User: I have a nanobody designed against a bacterial dinitrogenase iron-molybdenum cofactor biosynthesis domain-containing protein.

Target: MRIAFTSTGKSWDSIIDSRFGRTEYIVIFDEETKTLELVDNSAVKNEAHGAGTATAQKMYEVKPDVLITGNGPGETAATALKNLNMKIYVDAHNLTLEQAYESYRNGALKEI

Starting nanobody: QVQLVESGGGLVQAGGSLRLSCAVSGRAVSKLNTGWFRQAPGKEREFVAGIESFLGGIYVADSAKGRFTISRDNAKNSVYLQMDSLKPEDTALYYCAATRELLQPGGITPSDFDYWGQGTQVTVSS

The predicted pose of the binder on its target:
């Protein structure tokens, strides 16, 4: 499974970015290799419009199996994501990436 | 303050083995991305092997694959490099290094690391 996180930083100790569309980074964990990939999404935070759609496009490029985030995508971004075979877990507020992963594995996160 | 102290270097004949140790202080080793670099005389410092924080994803340079094994002991707060089938080309000063940021598989370089040890010398005689 490839697990994507919306992240405020570049480490397991980084906090989940509650914003889907304006997340600074997308971190992808590969459960088979136990390695991580970083997607720098920070340029989107300066856009007045279309941030959610641009971030959704990054998800199409990466194609993770799971997304873990805080607020989740807004309506436009959620519609754009419907064609991905990707499960979305929300409400990972104030968790580190490590804590969010553990909560996902324990079935404690809300799926939408 | 994160500090790293290497040990286990020495003189060994070609084909032999050494185990390098890196004692980590100031932060739990499970919260650090750690690795080994080496520098032969007149050469640039090069990546040898690394281990990610938390779940321990492993990266090994092509020159070390199949011969060198990196490991971590959280209870002793230490990182190890087991070096087998040593060659004279492996002669170098070996550094333990650490950072809090994720290792990038396509570009692990010395500039990616924030904390460094003083190094331990490995000399492989032919």

How does it sit?

Advisor: All structures and outcomes here are computer predictions of binding, not measurements. Numbering is sequential along each chain, rather than by antibody convention.

In CDR1, R27 and K31 form salt bridges with target D13, and K31 also pairs with target E98. In CDR2, F54 and L55 rest against target W12 and Y101, while Y59 meets target T35. In CDR3, E101 lies against target K10, and L102 sits between that loop and the strands bearing target V27 and L36.

User: Nanobody P105 grazes target L36. Is the interaction likely to be reinforced by P to K at position 105?

Advisor: No, likely left about as is, so P105 stays. K105 makes a backbone hydrogen bond with L36, plausibly using the amide hydrogen proline lacks. Y59 also bonds to L36's backbone, and R100's backbone to target S11, yet these bring no clear gain.

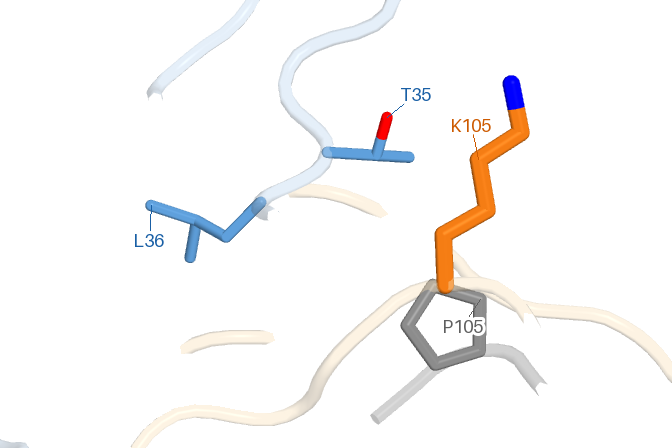
P to K at position 105 near T35 and L36, with the old side chain gray, the new orange and target residues blue. Only one of the repeated predictions is pictured each time, with dashes for its possible hydrogen bonds; the text counts only contacts that most of the models share.

User: Verdict on E to Q at position 101, which lies against target K10?

Advisor: Predicted detrimental. Q101 only brushes K10, although Y59 gains a bond to target L36 and Q104 meets target L38. Losing a negative charge beside lysine probably costs more than those add.

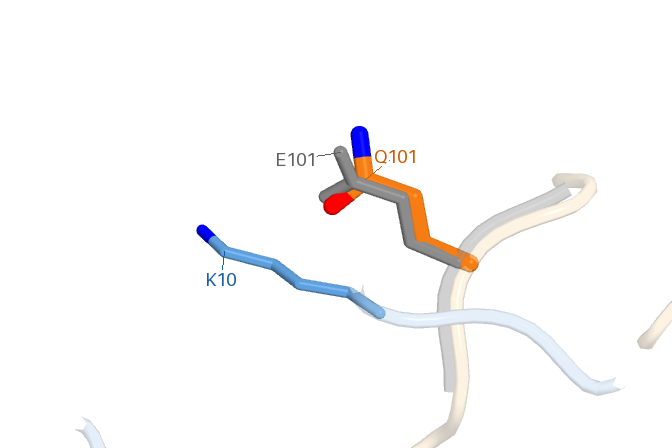
E to Q at position 101, beside target K10.

User: R100 skims target S11, while L102 contacts K10, S11, V27 and L36. Any binding benefit from R to K at position 100 with L to Q at position 102?

Advisor: None. It's a predicted liability, and the mutant has no reliable placement. Polar glutamine may suit that hydrophobic spot poorly, but the substitutions aren't separated.

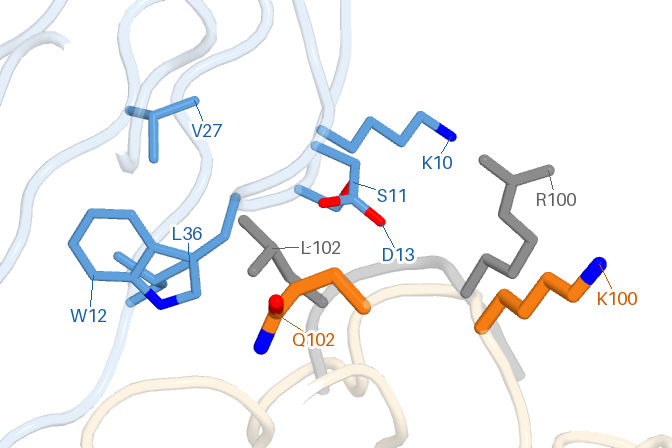
R to K at position 100 and L to Q at position 102, with target K10, S11, D13, V27 and L36.

User: F54 contacts target W12, E98, Y101 and E102, and Y59 contacts target T35. Are F to V at position 54 and Y to D at position 59 likely to reinforce binding?

Advisor: No, likely severely undermined, leaving the binding position uncertain. Both remove aromatic rings, probably sacrificing contact surface, though neither can be singled out.

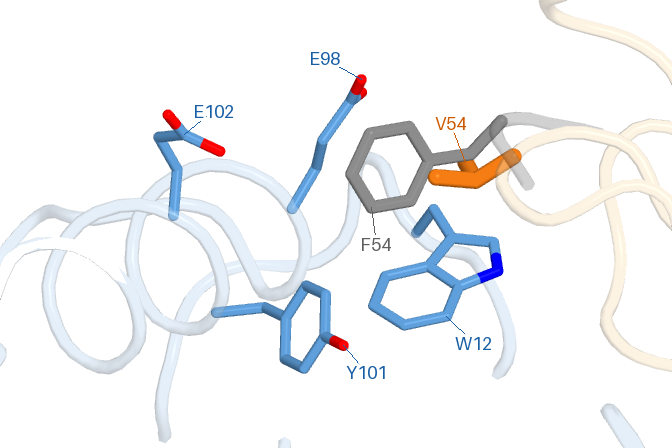
F to V at position 54, with target W12, E98, Y101 and E102.

User: Verdict on L to I at position 102 alone? The leucine bonds backbone to backbone with target K10 and touches S11, V27 and L36.

Advisor: Predicted beneficial, making this the best design so far. I102 keeps the bond and touches target L38 in place of V27. Isoleucine stays hydrophobic but branches nearer the backbone, which may fit better here.

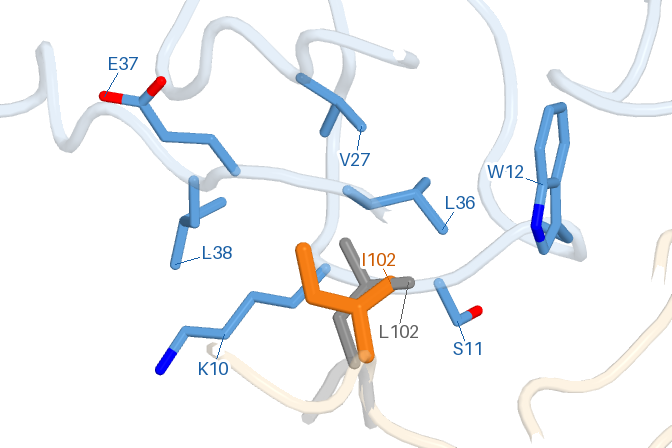
L to I at position 102, among target K10, V27, L36 and L38.

User: V29 has no stable target contact, I102 touches target K10, S11, L36 and L38, and P105 grazes L36. Any benefit from V to A at position 29, I to L at position 102 and P to K at position 105?

Advisor: Yes, a predicted benefit, and all three carry forward. A29 still has no stable contact, L102 trades target L38 for W12 and V27, and K105 meets T35 and bonds to L36's backbone. R100 gains a backbone bond to target S11 and a salt bridge with D13, which R27 loses. F54 leaves target E102, and E101 loosens from K10. No single substitution earns the credit.

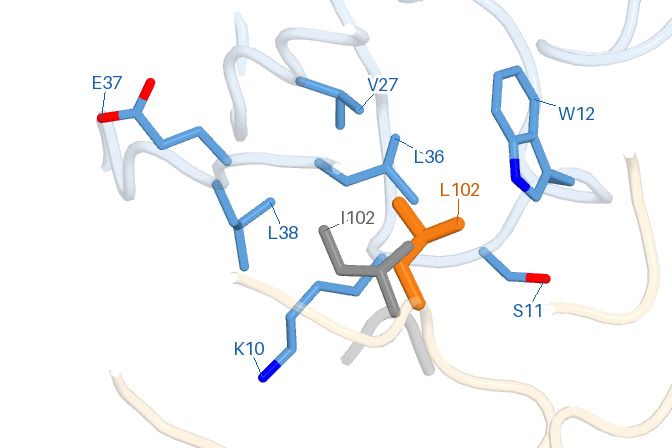
I to L at position 102, among target K10, W12, V27, L36 and L38.

User: In CDR2, E52 hydrogen-bonds to target W12 and rests against L36. Is E to S at position 52 likely to reinforce the interaction?

Advisor: No, likely greatly undermined. S52 holds no lasting contact, probably because serine is too short to reach either partner.

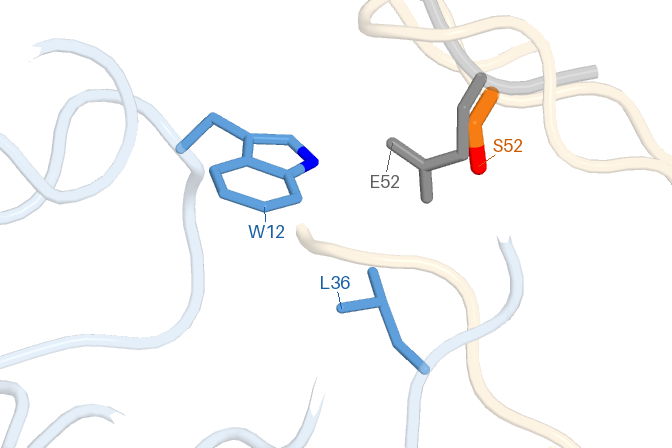
E to S at position 52, with target W12 and L36.

User: F54 sits against target W12, E98 and Y101, L102 spans the K10 loop, V27 and L36, and Q104 brushes L36 and L38. Verdict on F to R at position 54, L to Y at position 102 and Q to E at position 104?

Advisor: Predicted strongly detrimental, with no dependable docking. Charge at the aromatic patch or crowding from tyrosine could be responsible, but the causes are entangled.

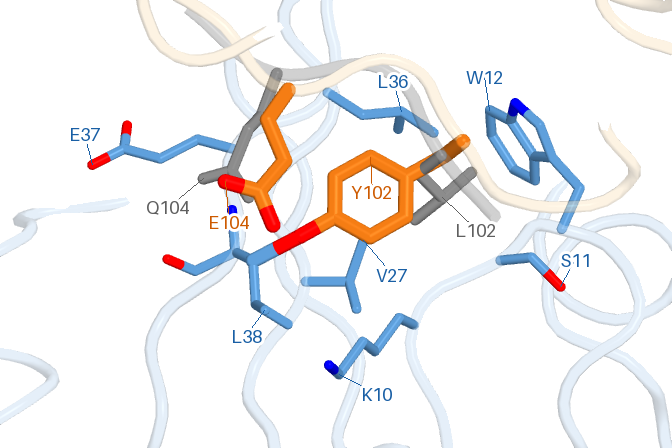
L to Y at position 102 and Q to E at position 104, with target K10, W12, V27, L36 and L38.

User: Y59 touches target T35 and hydrogen-bonds to L36's backbone. Any benefit from Y to S at position 59?

Advisor: None, a predicted liability. S59 loses both interactions and K105 slips off T35, though E101 regains target K10. Serine keeps a hydroxyl but presumably needs the ring's reach.

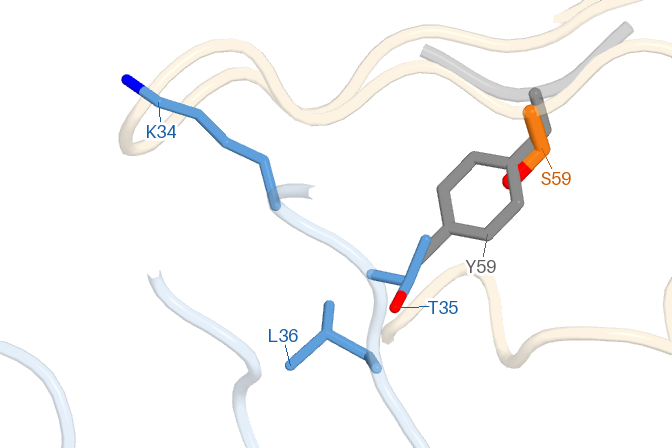
Y to S at position 59, beside target K34, T35 and L36.

User: G57 lightly touches target K34. Is binding likely to be reinforced by G to R at position 57?

Advisor: No, likely badly undermined, and the complex has no trustworthy arrangement. Arginine may crowd the interface, repel K34 or disturb a backbone shape that needs glycine.

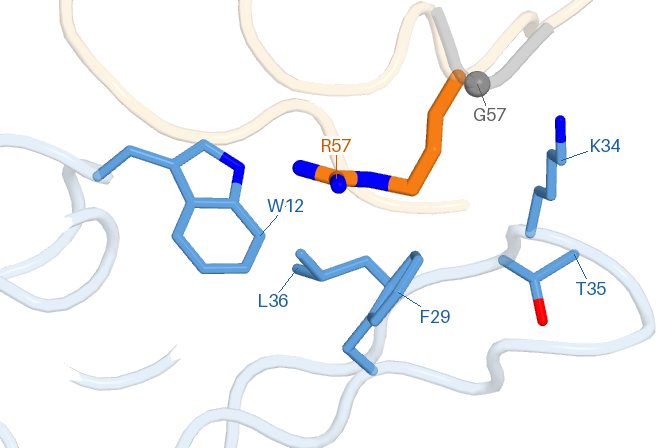
G to R at position 57, near target W12, F29, K34 and L36.

User: Verdict on E to G at position 52, replacing the glutamate that meets target W12 and L36?

Advisor: Predicted highly detrimental. G52 has no persistent contact. R100 loses its bond to target S11 and K105 leaves T35, while E101 regains K10. As with serine, glutamate's length and carboxylate seem to be missed.

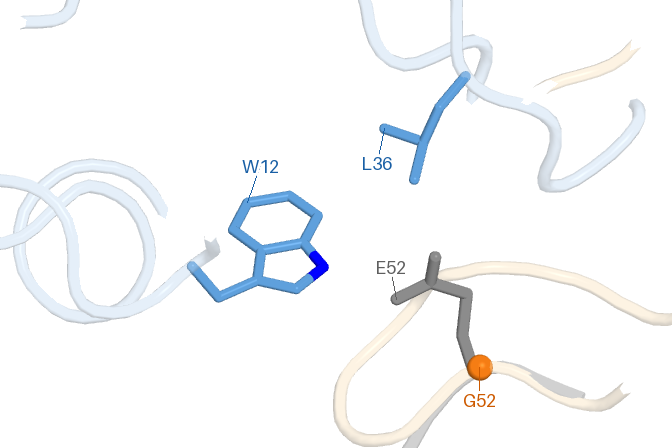
E to G at position 52, with target W12 and L36.

User: L55 rests on target F29 and Y101, and L103 skims target L36. Any benefit from L to I at both positions 55 and 103?

Advisor: None. It's a large predicted liability. Both isoleucines keep the same partners, while K105 loses target T35 and E101 regains K10. The contacts don't explain so large a drop.

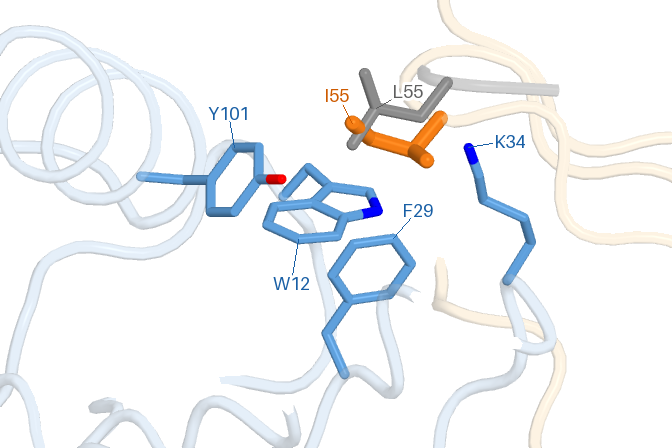
L to I at position 55, with target W12, F29, K34 and Y101.

User: R100 bonds to target S11 and pairs with D13, while E101 grazes K10. Are R to K at position 100 and E to D at position 101 likely to reinforce binding?

Advisor: No, likely left much as is, so neither is kept. K100 merely brushes S11, while D101 forms a salt bridge with K10. The loss and gain may cancel.

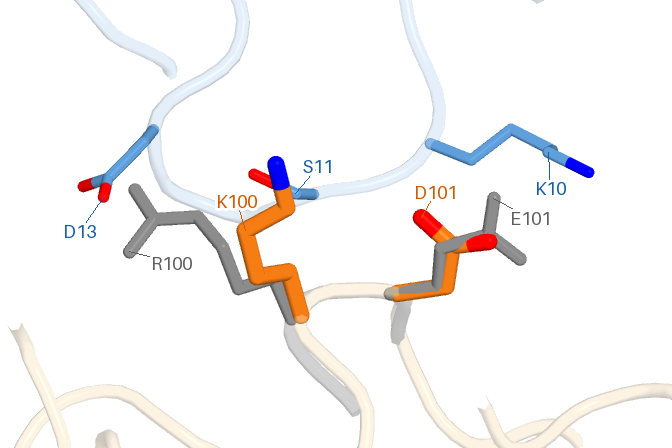
R to K at position 100 and E to D at position 101, with target K10, S11 and D13.

User: G57 grazes target K34, L102 nestles between the K10 loop and the strands, and K105 holds T35 and L36. Verdict on G to D at position 57, L to M at position 102 and K to E at position 105?

Advisor: Predicted very detrimental, with no credible bound arrangement. Glycine's replacement is a suspect, given the arginine result, but the other substitutions could contribute.

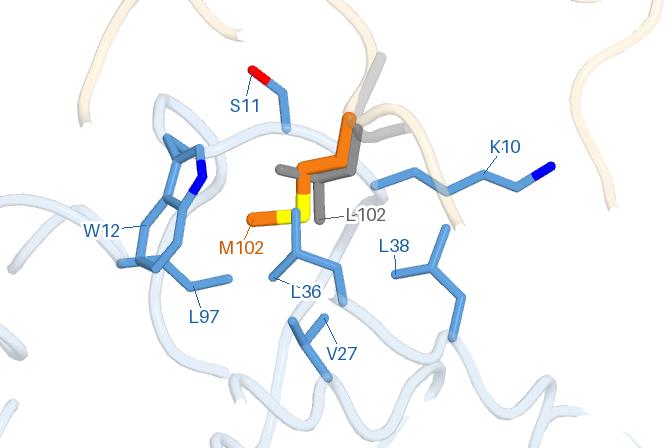
L to M at position 102, among target K10, W12, V27, L36 and L38.

User: E52 holds target W12 and L36, E101 skims K10, and Q104 skims L36 and L38. Any benefit from E to S at position 52, E to R at position 101 and Q to T at position 104?

Advisor: None, a major predicted liability. S52 loses its partners, R101 hardly meets K10, and T104 settles against L36 and L38. Serine at 52 is very damaging alone, so this says little about the others.

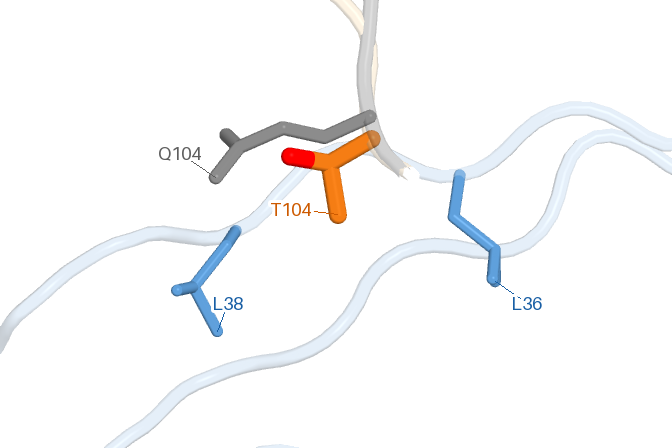
Q to T at position 104, beside target L36 and L38.

User: L55 contacts target F29 and Y101, and I58 brushes T35. Is the interaction likely to be reinforced by L to V at position 55 and I to V at position 58?

Advisor: No, likely about unchanged, and neither carries forward. V55 swaps target Y101 for W12, V58 has no stable contact, and E101 regains target K10. Valine may simply find comparable hydrophobic surface.

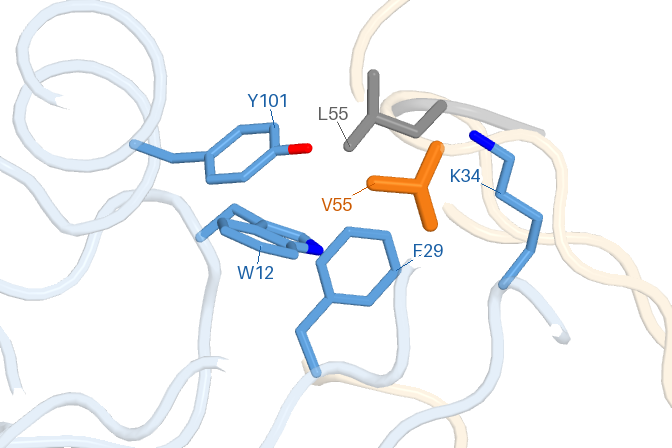
L to V at position 55, with target W12, F29, K34 and Y101.

User: L102 currently touches target K10, S11, W12, V27 and L36. Verdict on L to I at position 102 in this background?

Advisor: Predicted beneficial, giving a new best design so far. I102 keeps the backbone bond to K10 and trades W12 and V27 for L38, while E101 returns to K10. Isoleucine now helps in two backgrounds, suggesting its shape fits better.

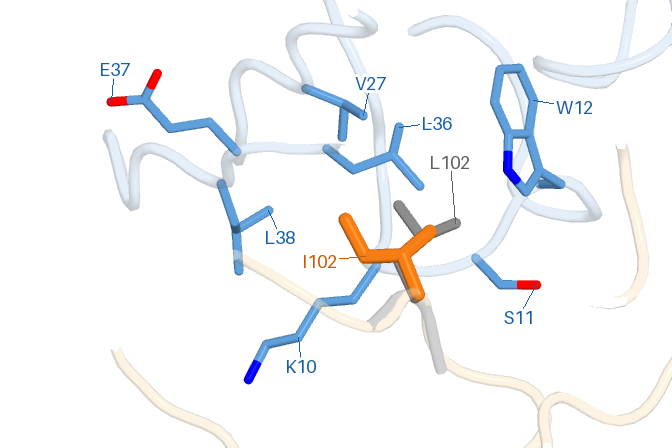
L to I at position 102, among target K10, W12, V27, L36 and L38.

User: E101 lies against target K10, and Q104 grazes L36, E37 and L38. Any benefit from E to D at position 101 with Q to T at position 104?

Advisor: Yes, a predicted benefit, and both are kept. D101 stays against K10, and T104 rests more firmly on L36 and E37. Compact threonine may fit the strand better while aspartate preserves the charge, but neither is tested alone.

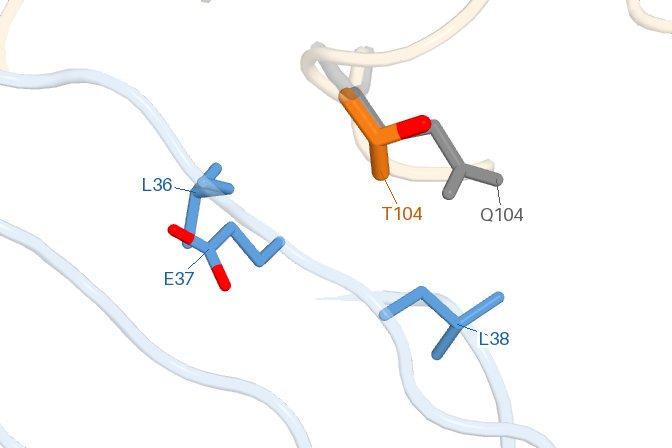
Q to T at position 104, beside target L36, E37 and L38.

User: R100 has a backbone bond to target S11 and a salt bridge with D13. Is R to Y at position 100 likely to reinforce binding?

Advisor: No, likely left about as is, so arginine stays. Y100 loses both interactions, while K31 settles against D13 and K105 against target E37, perhaps compensating.

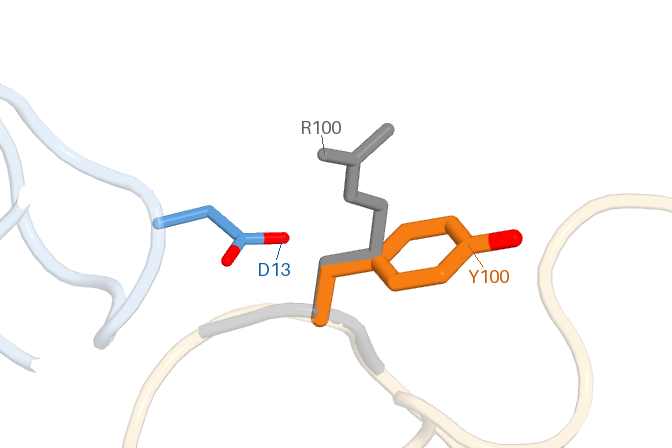
R to Y at position 100, beside target D13.

User: Which design is best overall?

Advisor: The one with A29, D101, I102, T104 and K105. It is predicted to bind far better than the start, with a confidently modelled interface.

Final nanobody: QVQLVESGGGLVQAGGSLRLSCAVSGRAASKLNTGWFRQAPGKEREFVAGIESFLGGIYVADSAKGRFTISRDNAKNSVYLQMDSLKPEDTALYYCAATRDILTKGGITPSDFDYWGQGTQVTVSS

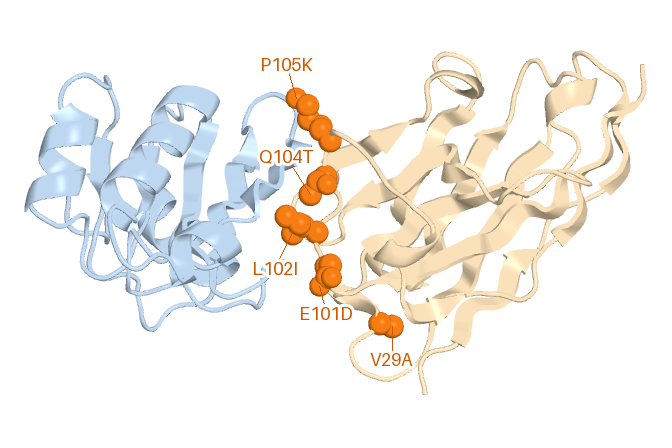
The final complex, with the target pale blue, the nanobody pale orange and side chains differing from the start as orange spheres.

User: What does this target want from a binder?

Advisor: In CDR2, the predictions favor glutamate at 52 near target W12 and L36, glycine at 57, and tyrosine at 59 reaching target T35 and L36. They also support keeping aromatic F54 and hydrophobic L55 against the target's W12, F29 and Y101 patch, though neither is changed alone.

In CDR3, they favor isoleucine at 102, bridging the target's K10 loop and hydrophobic strand residues, and an acid at 101 beside K10. T104 and K105 follow the strand around target L36, but help only in combinations. K31 and R100 pair with target D13, although R100 appears replaceable.

The predictions argue against shortening 52 or 59, putting arginine at 57, neutralizing 101, or placing isoleucine at both 55 and 103. Mutants with glutamine, tyrosine or methionine at 102 also fare poorly, though always alongside other substitutions.